# Side-chain edits in a minibinder against the protease Prp

The target is the ribosomal processing cysteine protease Prp from Eubacteriales.

Target sequence: MIDVTVRKDRLTVSGHAMYAPHGQDIVCAGVSSLVRTLIRSIEDLTRDEIEYEVSPGWVDIQYGNLSEKARTLVDSFFVGICLMADEFPEYVRIV

Starting binder sequence: VSAEELRREFDRAMREIGSNPEALEAFLERLEPAVERNVGNSTPAGLRLMRLIALGYLQVLRLQ

Computed backbone of the complex, before any changes:
């Protein structure tokens, strides 16, 4: 199970989907791609500075007042997580 | 308090204070524990409410 939290100044992604064997888990790969795209997009497409930690089974992204561009990227990430939670409700949830 | 009543409270808050980030945040901070107490945040109804709470926090972020 992957648990996603979204708050005004922080988001977290914790756990593992356990949908398929390691290296073949498309749910983990999908969530990982969304997280990495969010971080990289903020870094490459905006002037915002965010603090984050990425480790196995744990992502923590801390942000303050974000530019409009960075806020849009966080919104896009949430859309992607909702799509994952809708398709894989036993493996991804928003808490 | 039922899950449907909590959902109606959320909808009302978005209409009435959804443009006020401080008031909306305070409301969400009260709503989240109410979901756990009355519904449980891991039940199907609780998870639907938790998604709404996340949307509320994104609205707070958008307003700041």
């Amino acid at each position: 199970m992957i648990d996603v939290t979204v708050r005004k100044d922080r988001l977290t992604v914790s756990g593992h989907a356990m949908y398929a064997p390691h290296g073949q888990d498309i749910v983990c790969a999908g969530v990982s791609s969304l997280v990495r795209t969010l971080i990289r997009s903020i870094e490459d497409l905006t002037r915002d500075e965010i603090e984050y930690e990425v480790s196995p089974g744990w992502v923590d992204i801390q942000y303050g007042n974000l530019s409009e561009k960075a806020r849009t990227l966080v919104d896009s990430f949430f859309v992607g997580i909702c799509l994952m939670a809708d398709e894989f409700p036993e493996y991804v949830r928003i808490v | 308090v039922s899950a449907e009543e909590l959902r109606r409270e959320f909808d009302r808050a978005m209409r009435e204070i959804g443009s006020n980030p401080e008031a909306l945040e305070a409301f969400l901070e009260r709503l989240e524990p109410a979901v756990e107490r009355n519904v449980g945040n891991s039940t199907p109804a609780g998870l639907r409410l938790m998604r709404l709470i996340a949307l509320g926090y994104l609205q707070v972020l958008r307003l700041q």

All structures here are computed, and every effect on binding is a prediction drawn from them, not a measurement.

Step 1. The binder edits E32->Y and L55->V replace a glutamate salt-bridged to target R7 and a leucine resting against target F78. The variant's predicted affinity is lower than that of the starting design. No reliable binding pose emerges, perhaps because tyrosine lacks the charge or valine the reach. Both edits are dropped.

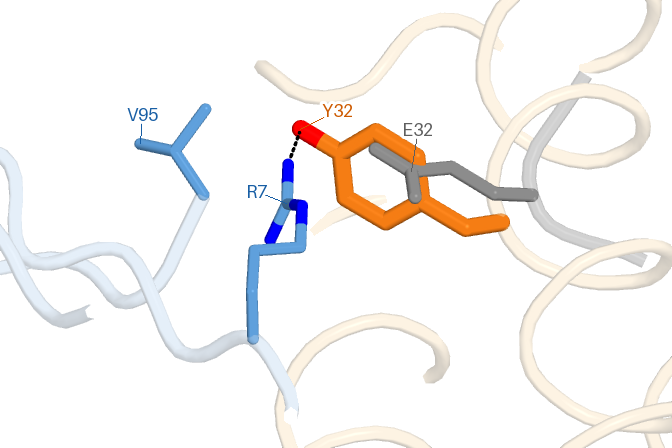
E32->Y beside target R7 and V95, with the old side chain gray, the new one orange and target residues blue. Throughout, dashed lines are the polar contacts of just the one model drawn; the text counts only contacts that most of the models share.

Step 2. L47->Q alters a leucine lying against target R93, and L61->N one touching target Y63, L66 and R71. The variant is predicted to bind more strongly than the start, and both edits carry forward. Q47 keeps its contact and hydrogen-bonds to the backbone of target I94, while N61 bonds to that of target K8. Binder N41 also gains a hydrogen bond to target R93, and binder M50 meets target I94. The amides probably satisfy exposed backbone groups, though neither can take sole credit.

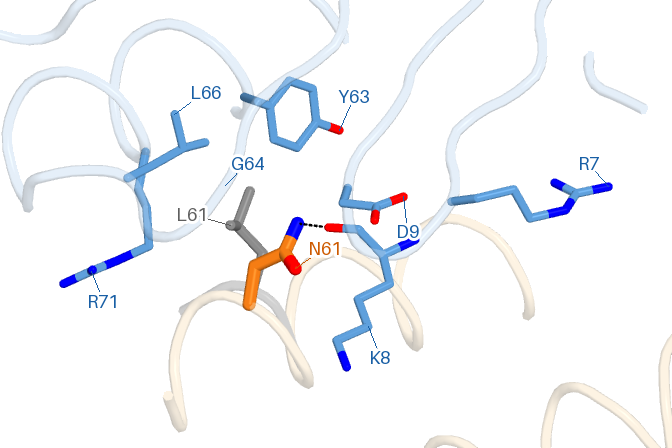
L61->N among target K8, Y63, G64, L66 and R71.

Step 3. E25->D, Y57->W and Q64->Y come together. E25 forms a salt bridge with target K8, Y57 lies against target R7 and K8, and Q64 grazes target K8 and N65. The computed effect on binding is severely detrimental, and the edits are discarded. Without a dependable pose, the shorter acid and the bulkier rings all remain suspects.

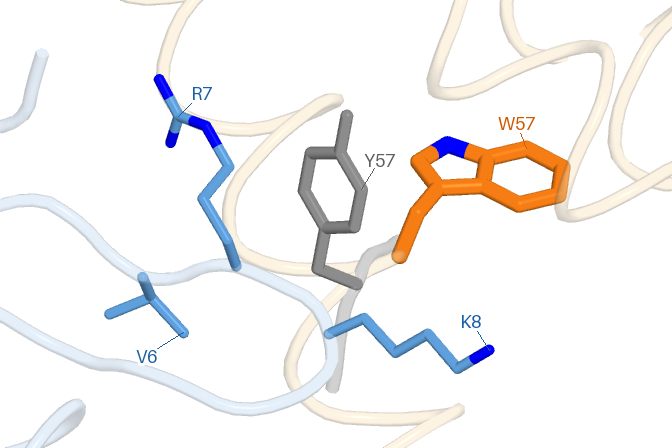
Y57->W near target V6, R7 and K8, overlaid on the earlier pose.

Step 4. Y57->G removes the ring that contacts target R7 and K8. With glycine in place, the binder is expected to bind far worse than the best design so far, so Y57 stays. The variant cannot be placed with confidence. Glycine likely costs both the contact surface and some stability in the binder's third helix.

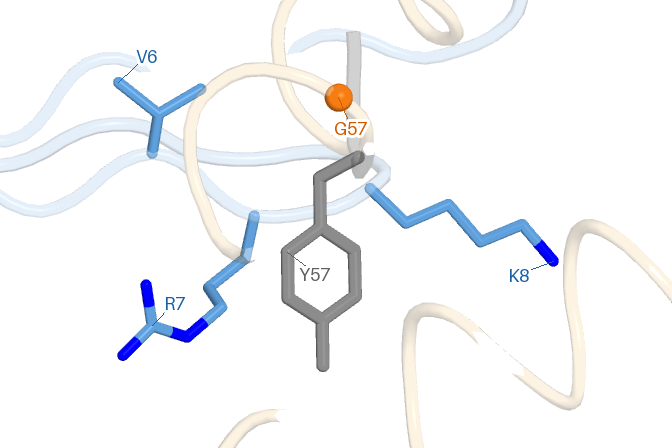
Y57->G near target V6, R7 and K8, overlaid on the earlier pose.

Step 5. R51->F, L55->F and Y57->G are combined. R51 touches target C82 and I94 and pairs with target D86, L55 meets target F78, and Y57 meets target R7 and K8. Modelled binding is far weaker, with no settled pose, and the edits are dropped. Y57->G could explain this alone, so little can be concluded about either phenylalanine.

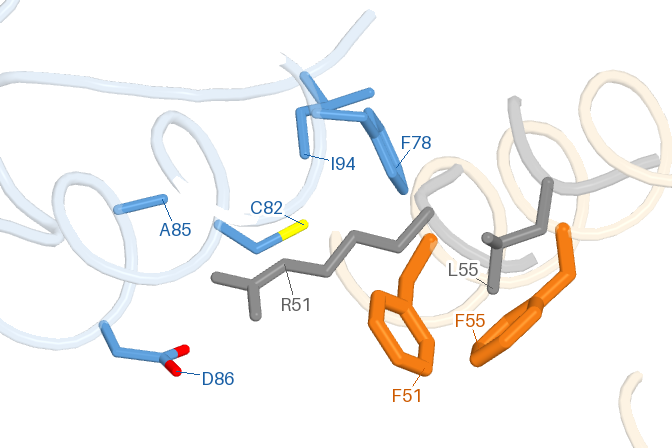
R51->F and L55->F near target F78, C82 and D86, overlaid on the earlier pose.

Step 6. R51->K changes the partner of target D86, and Q64->Y changes the terminal residue that brushes target K8 and N65. For predicted binding the pair is beneficial, and both edits are kept. K51 preserves the salt bridge and the contacts with target C82 and I94, and adds target F78, while Y64 leans on target K8. Binder S42 takes over from N41 in bonding to target R93, and binder L58 leaves target F78. Lysine may fit this partly nonpolar patch better while supplying the same charge, but this step does not separate the edits.

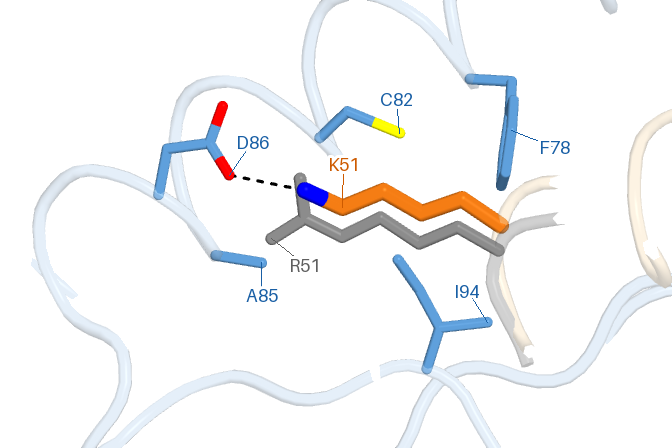
R51->K among target F78, C82, D86 and I94.

Step 7. A54->M enlarges an alanine facing target F78, and N61->E replaces an amide bonded to the backbone of target K8 and G64. Predicted affinity falls far below that of the best design so far, and neither edit is kept. The pose is uncertain, but methionine may crowd the interface, and glutamate's side chain cannot donate hydrogen bonds as asparagine's does.

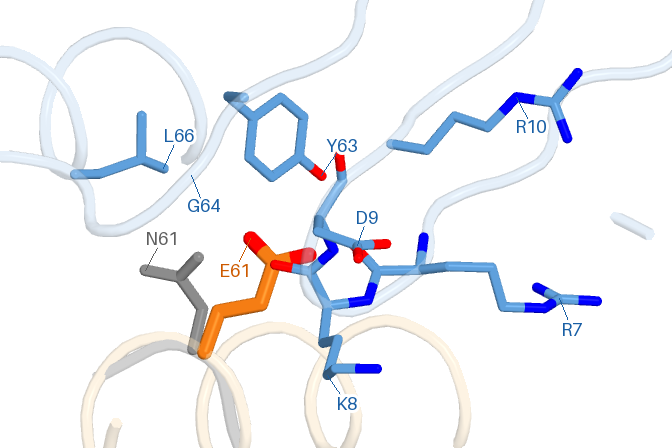
N61->E near target K8, G64 and L66, overlaid on the earlier pose.

Step 8. E32->D shortens the acid paired with target R7, and L55->K replaces a leucine on target F78. The variant is expected to bind much less strongly and is set aside. No clear pose results. A plausible cause is the charge introduced at a hydrophobic contact.

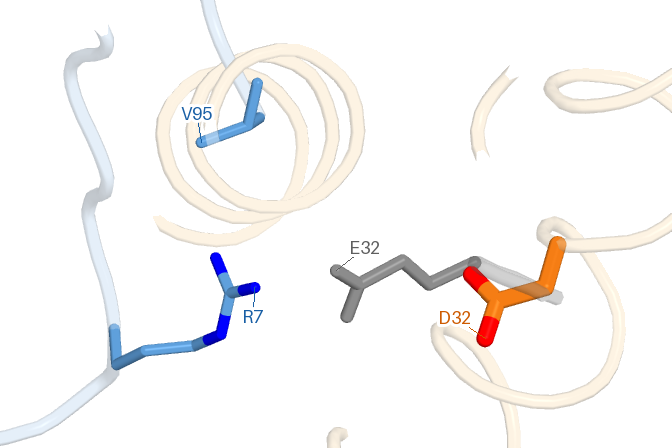
E32->D near target R7 and V95, overlaid on the earlier pose.

Step 9. L55->M and L58->F alter two leucines. L55 touches target F78, while L58 touches target V6 and makes a backbone hydrogen bond to target R71. The predicted effect is strongly unfavorable, and both leucines remain. There is no trustworthy pose to inspect, though the patch may be sensitive to shape as well as hydrophobicity.

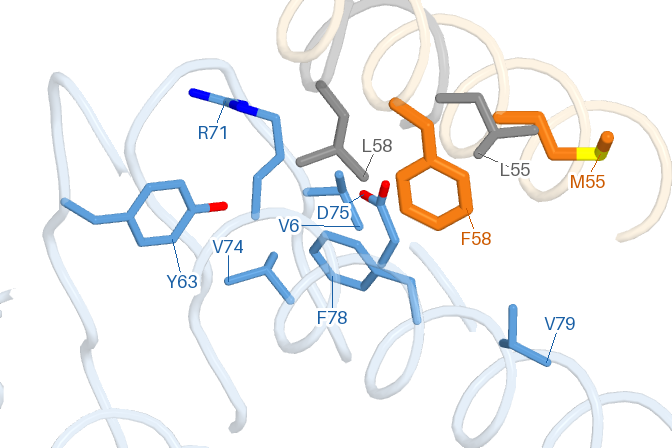
L58->F and L55->M near target V6, V74 and F78.

Step 10. R62->E reverses the charge of a residue lying against target R71. With this edit, the binder is predicted to bind far worse and has no definite pose, so R62 stays. The contact does not explain this, since an acid should suit an arginine neighbor. Repulsion from target D75, the partner of R62 in the starting design, is one possibility.

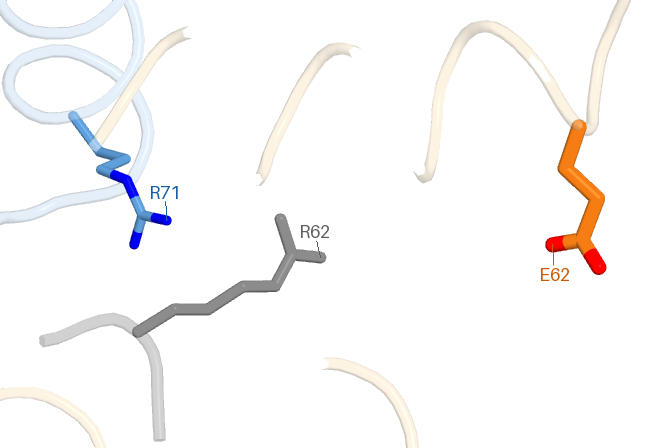
R62->E beside target R71, overlaid on the earlier pose.

Step 11. L55->F enlarges the residue on target F78, and Y57->W the one on target R7 and K8. Computed binding is much weaker than for the best design so far, and both edits are dropped. The variant docks in no reliable way, perhaps because one or both rings are too large.

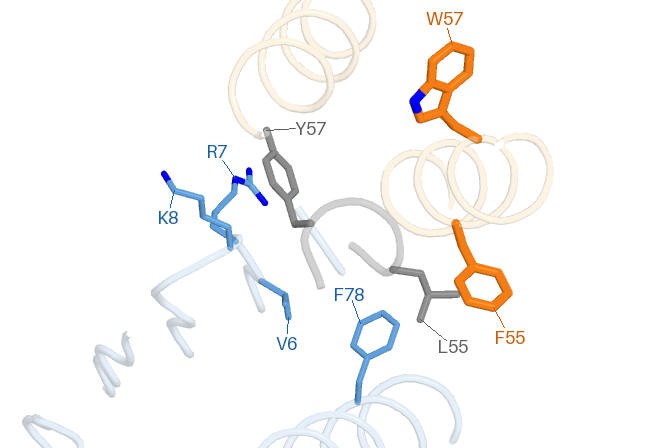
Y57->W and L55->F near target R7, K8 and F78, overlaid on the earlier pose.

Step 12. A54->M alone changes the alanine against target F78. For predicted binding it is highly detrimental, leaving no credible pose, and A54 stays. The helix probably approaches the target so closely here that little more than a methyl group fits.

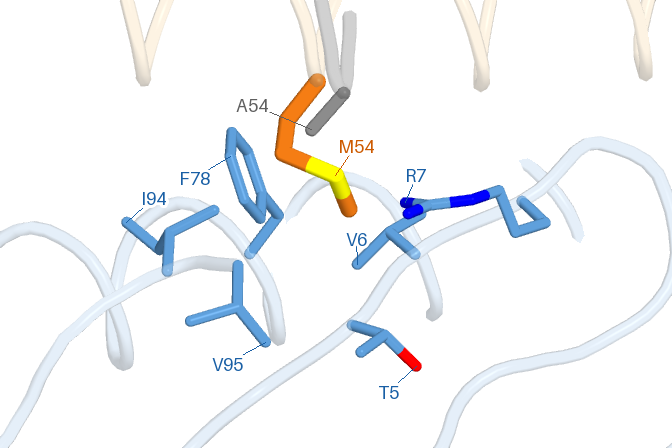
A54->M near target V6, F78 and I94, overlaid on the earlier pose.

Step 13. The edits are E25->R, Q47->R and L58->Y. E25 pairs with target K8, Q47 engages target R93 and the I94 backbone, and L58 contacts target V6 and R71. Modelled affinity is far lower, the pose is unresolved, and all three are discarded. The arginines may be repelled by their basic neighbors, or tyrosine may overfill the leucine's space.

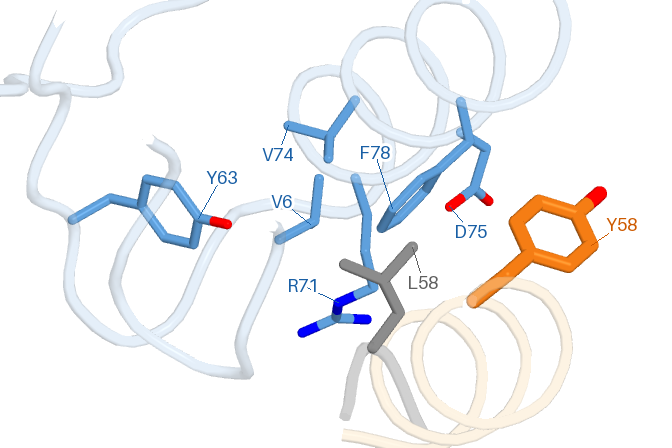
L58->Y among target V6, R71, V74 and F78.

Step 14. E25->S, L55->K and R62->S replace residues touching target K8, F78 and R71, respectively. The variant is predicted to bind far less strongly, lacks a convincing pose, and is not kept. It shares L55->K with step 8, although the serines could also forfeit useful contacts.

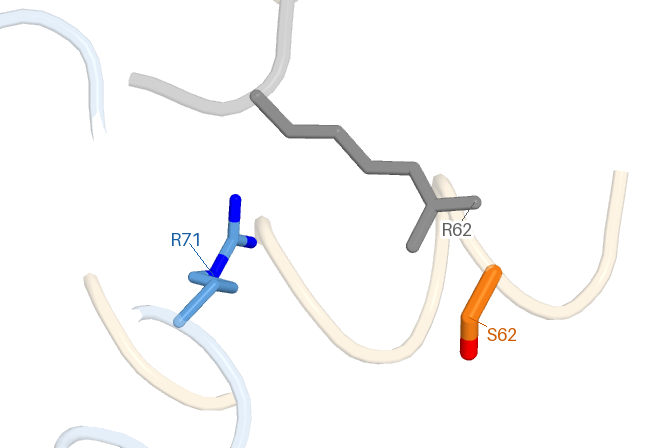
R62->S beside target R71, overlaid on the earlier pose.

Step 15. K51->I replaces the lysine paired with target D86, and A54->L the alanine on target F78. The expected effect on binding is very harmful, and both edits are dropped. No firm pose is found. Isoleucine cannot form the salt bridge, and leucine may crowd position 54 as methionine seems to.

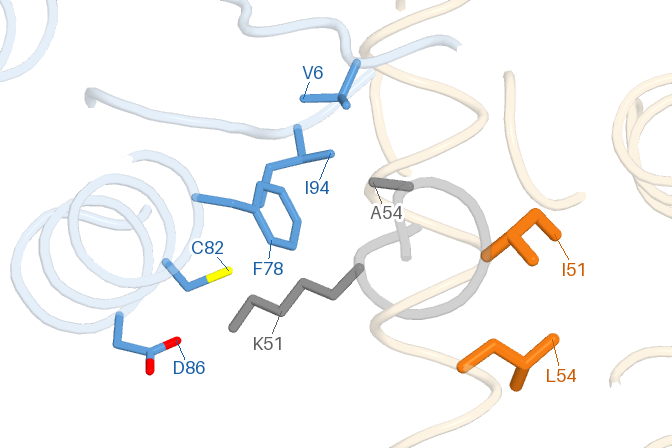
K51->I and A54->L near target F78, C82 and D86, overlaid on the earlier pose.

Step 16. Y64->Q restores glutamine where tyrosine leans on target K8. With it in place, the binder is predicted to bind better, and the edit carries forward. Q64 only skims target K8 and N65, so its contacts do not explain the gain. The design now differs from that of step 2 only by R51->K, which credits lysine with the improvement in step 6.

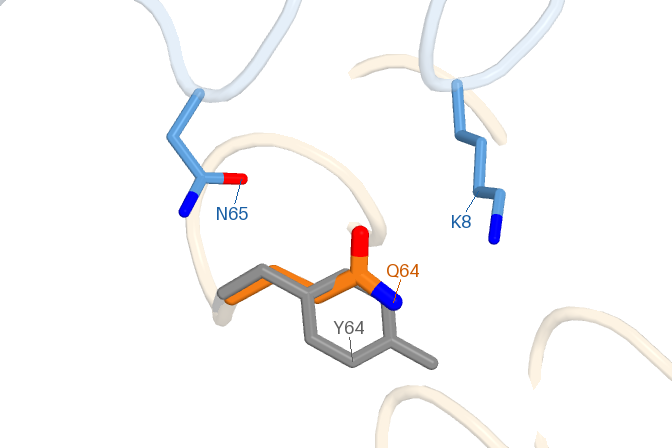
Y64->Q beside target K8 and N65.

Step 17. E25->R and K51->E reverse the charges paired with target K8 and D86, and Q64->N shortens a residue lightly touching target K8 and N65. Predicted binding is far weaker than for the best design so far, and the edits are rejected. The pose is indeterminate, plausibly because two attractions become repulsions.

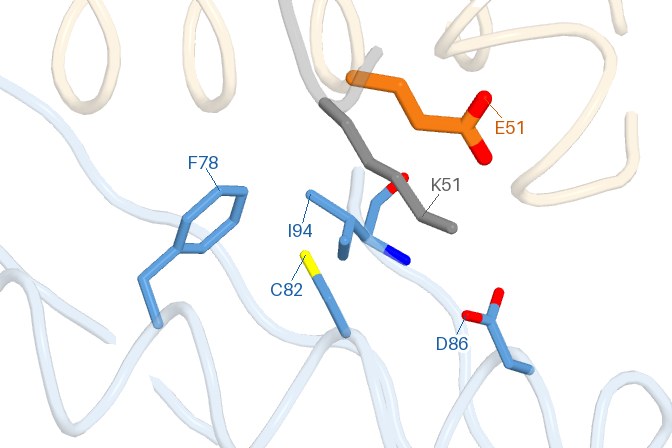
K51->E among target F78, C82, D86 and I94.

Step 18. S42->E, L58->M and N61->R come together. S42 hydrogen-bonds to target R93, L58 touches target V6 and V74, and N61 bonds to the backbone of target K8, G64 and L66. For computed binding the set is severely detrimental, and it is dropped. The binder shifts, forming salt bridges from E42 to target R93, R61 to target D75 and E29 to target K8, while M58 meets target D75, F78 and V79. However, positions 47 and 61 lose their bonds to the target backbone, binder V60 leaves target K8, and E42 sits near the like-charged target D3. The new salt bridges apparently cannot repay these costs.

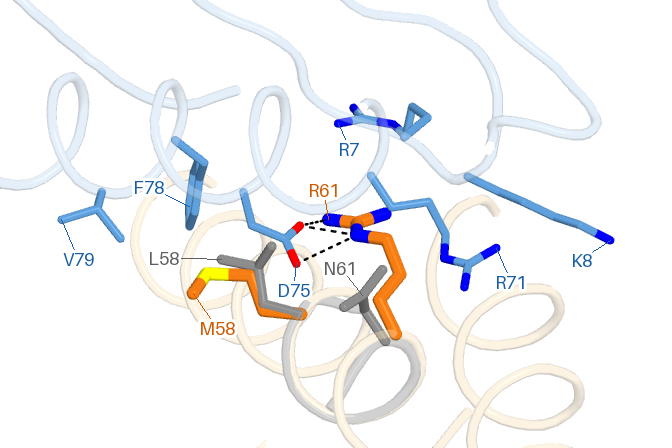
N61->R and L58->M near target R71, D75 and F78, with the old binder overlaid on the new pose.

Step 19. The edits are E32->D, N41->L and S42->D. E32 now only grazes target R7, N41 rests on target V95, and S42 hydrogen-bonds to target R93. Predicted affinity is higher than that of the best design so far, and all three are kept. D32 forms a salt bridge with target R7, D42 forms one with target R93, and L41 lies against target V95. Each seems chemically matched to its neighbor, but their separate contributions are unknown.

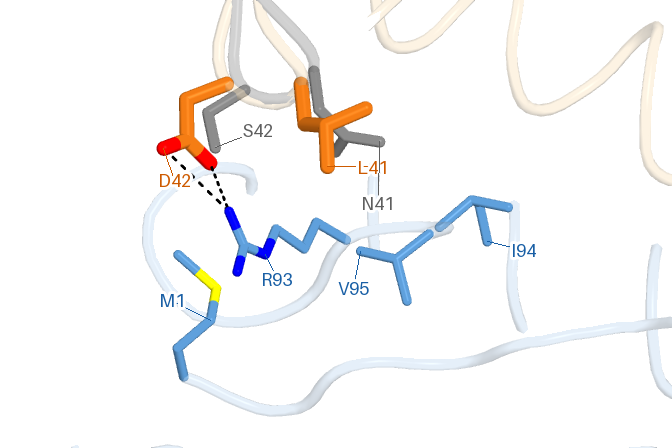
N41->L and S42->D near target M1, R93, I94 and V95.

The design from step 19 is the best overall and is predicted to bind far better than the start. It carries E32->D, N41->L, S42->D, L47->Q, R51->K and L61->N.

Final sequence: VSAEELRREFDRAMREIGSNPEALEAFLERLDPAVERNVGLDTPAGQRLMKLIALGYLQVNRLQ

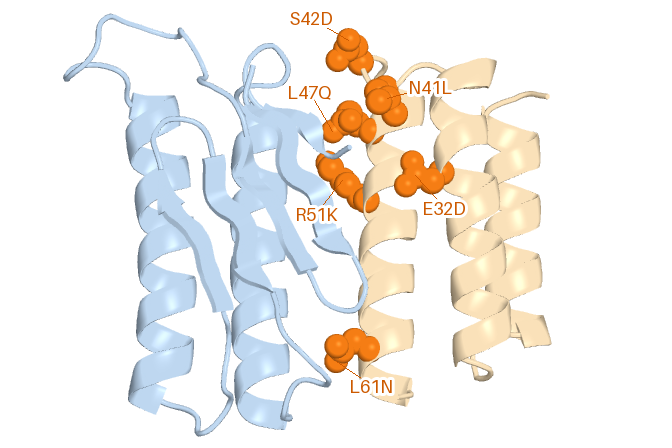
The final complex, with the target pale blue, the binder pale orange and side chains that differ from the start as orange spheres.

The predictions favor an interface carried by the binder's third helix. Its nonpolar center has a small A54 and L55 against target F78, L58 against target V6 and V74, and M50 against target I94 and V95, with Y57 alongside on target R7. Amides at binder positions 47 and 61 flank this center and bond to the target backbone. Around it, the favored design pairs K51 with target D86, D32 with target R7 and D42 with target R93, and sets E25 by target K8 and L41 on target V95.

The clearest things to avoid are a bulky residue at 54, glycine at 57 and glutamate at 62. Combined edits also argue, less directly, against replacing leucines 55 and 58, putting tryptophan at 57, removing the positive charge at 51, or trading bonds to the target backbone for extra salt bridges.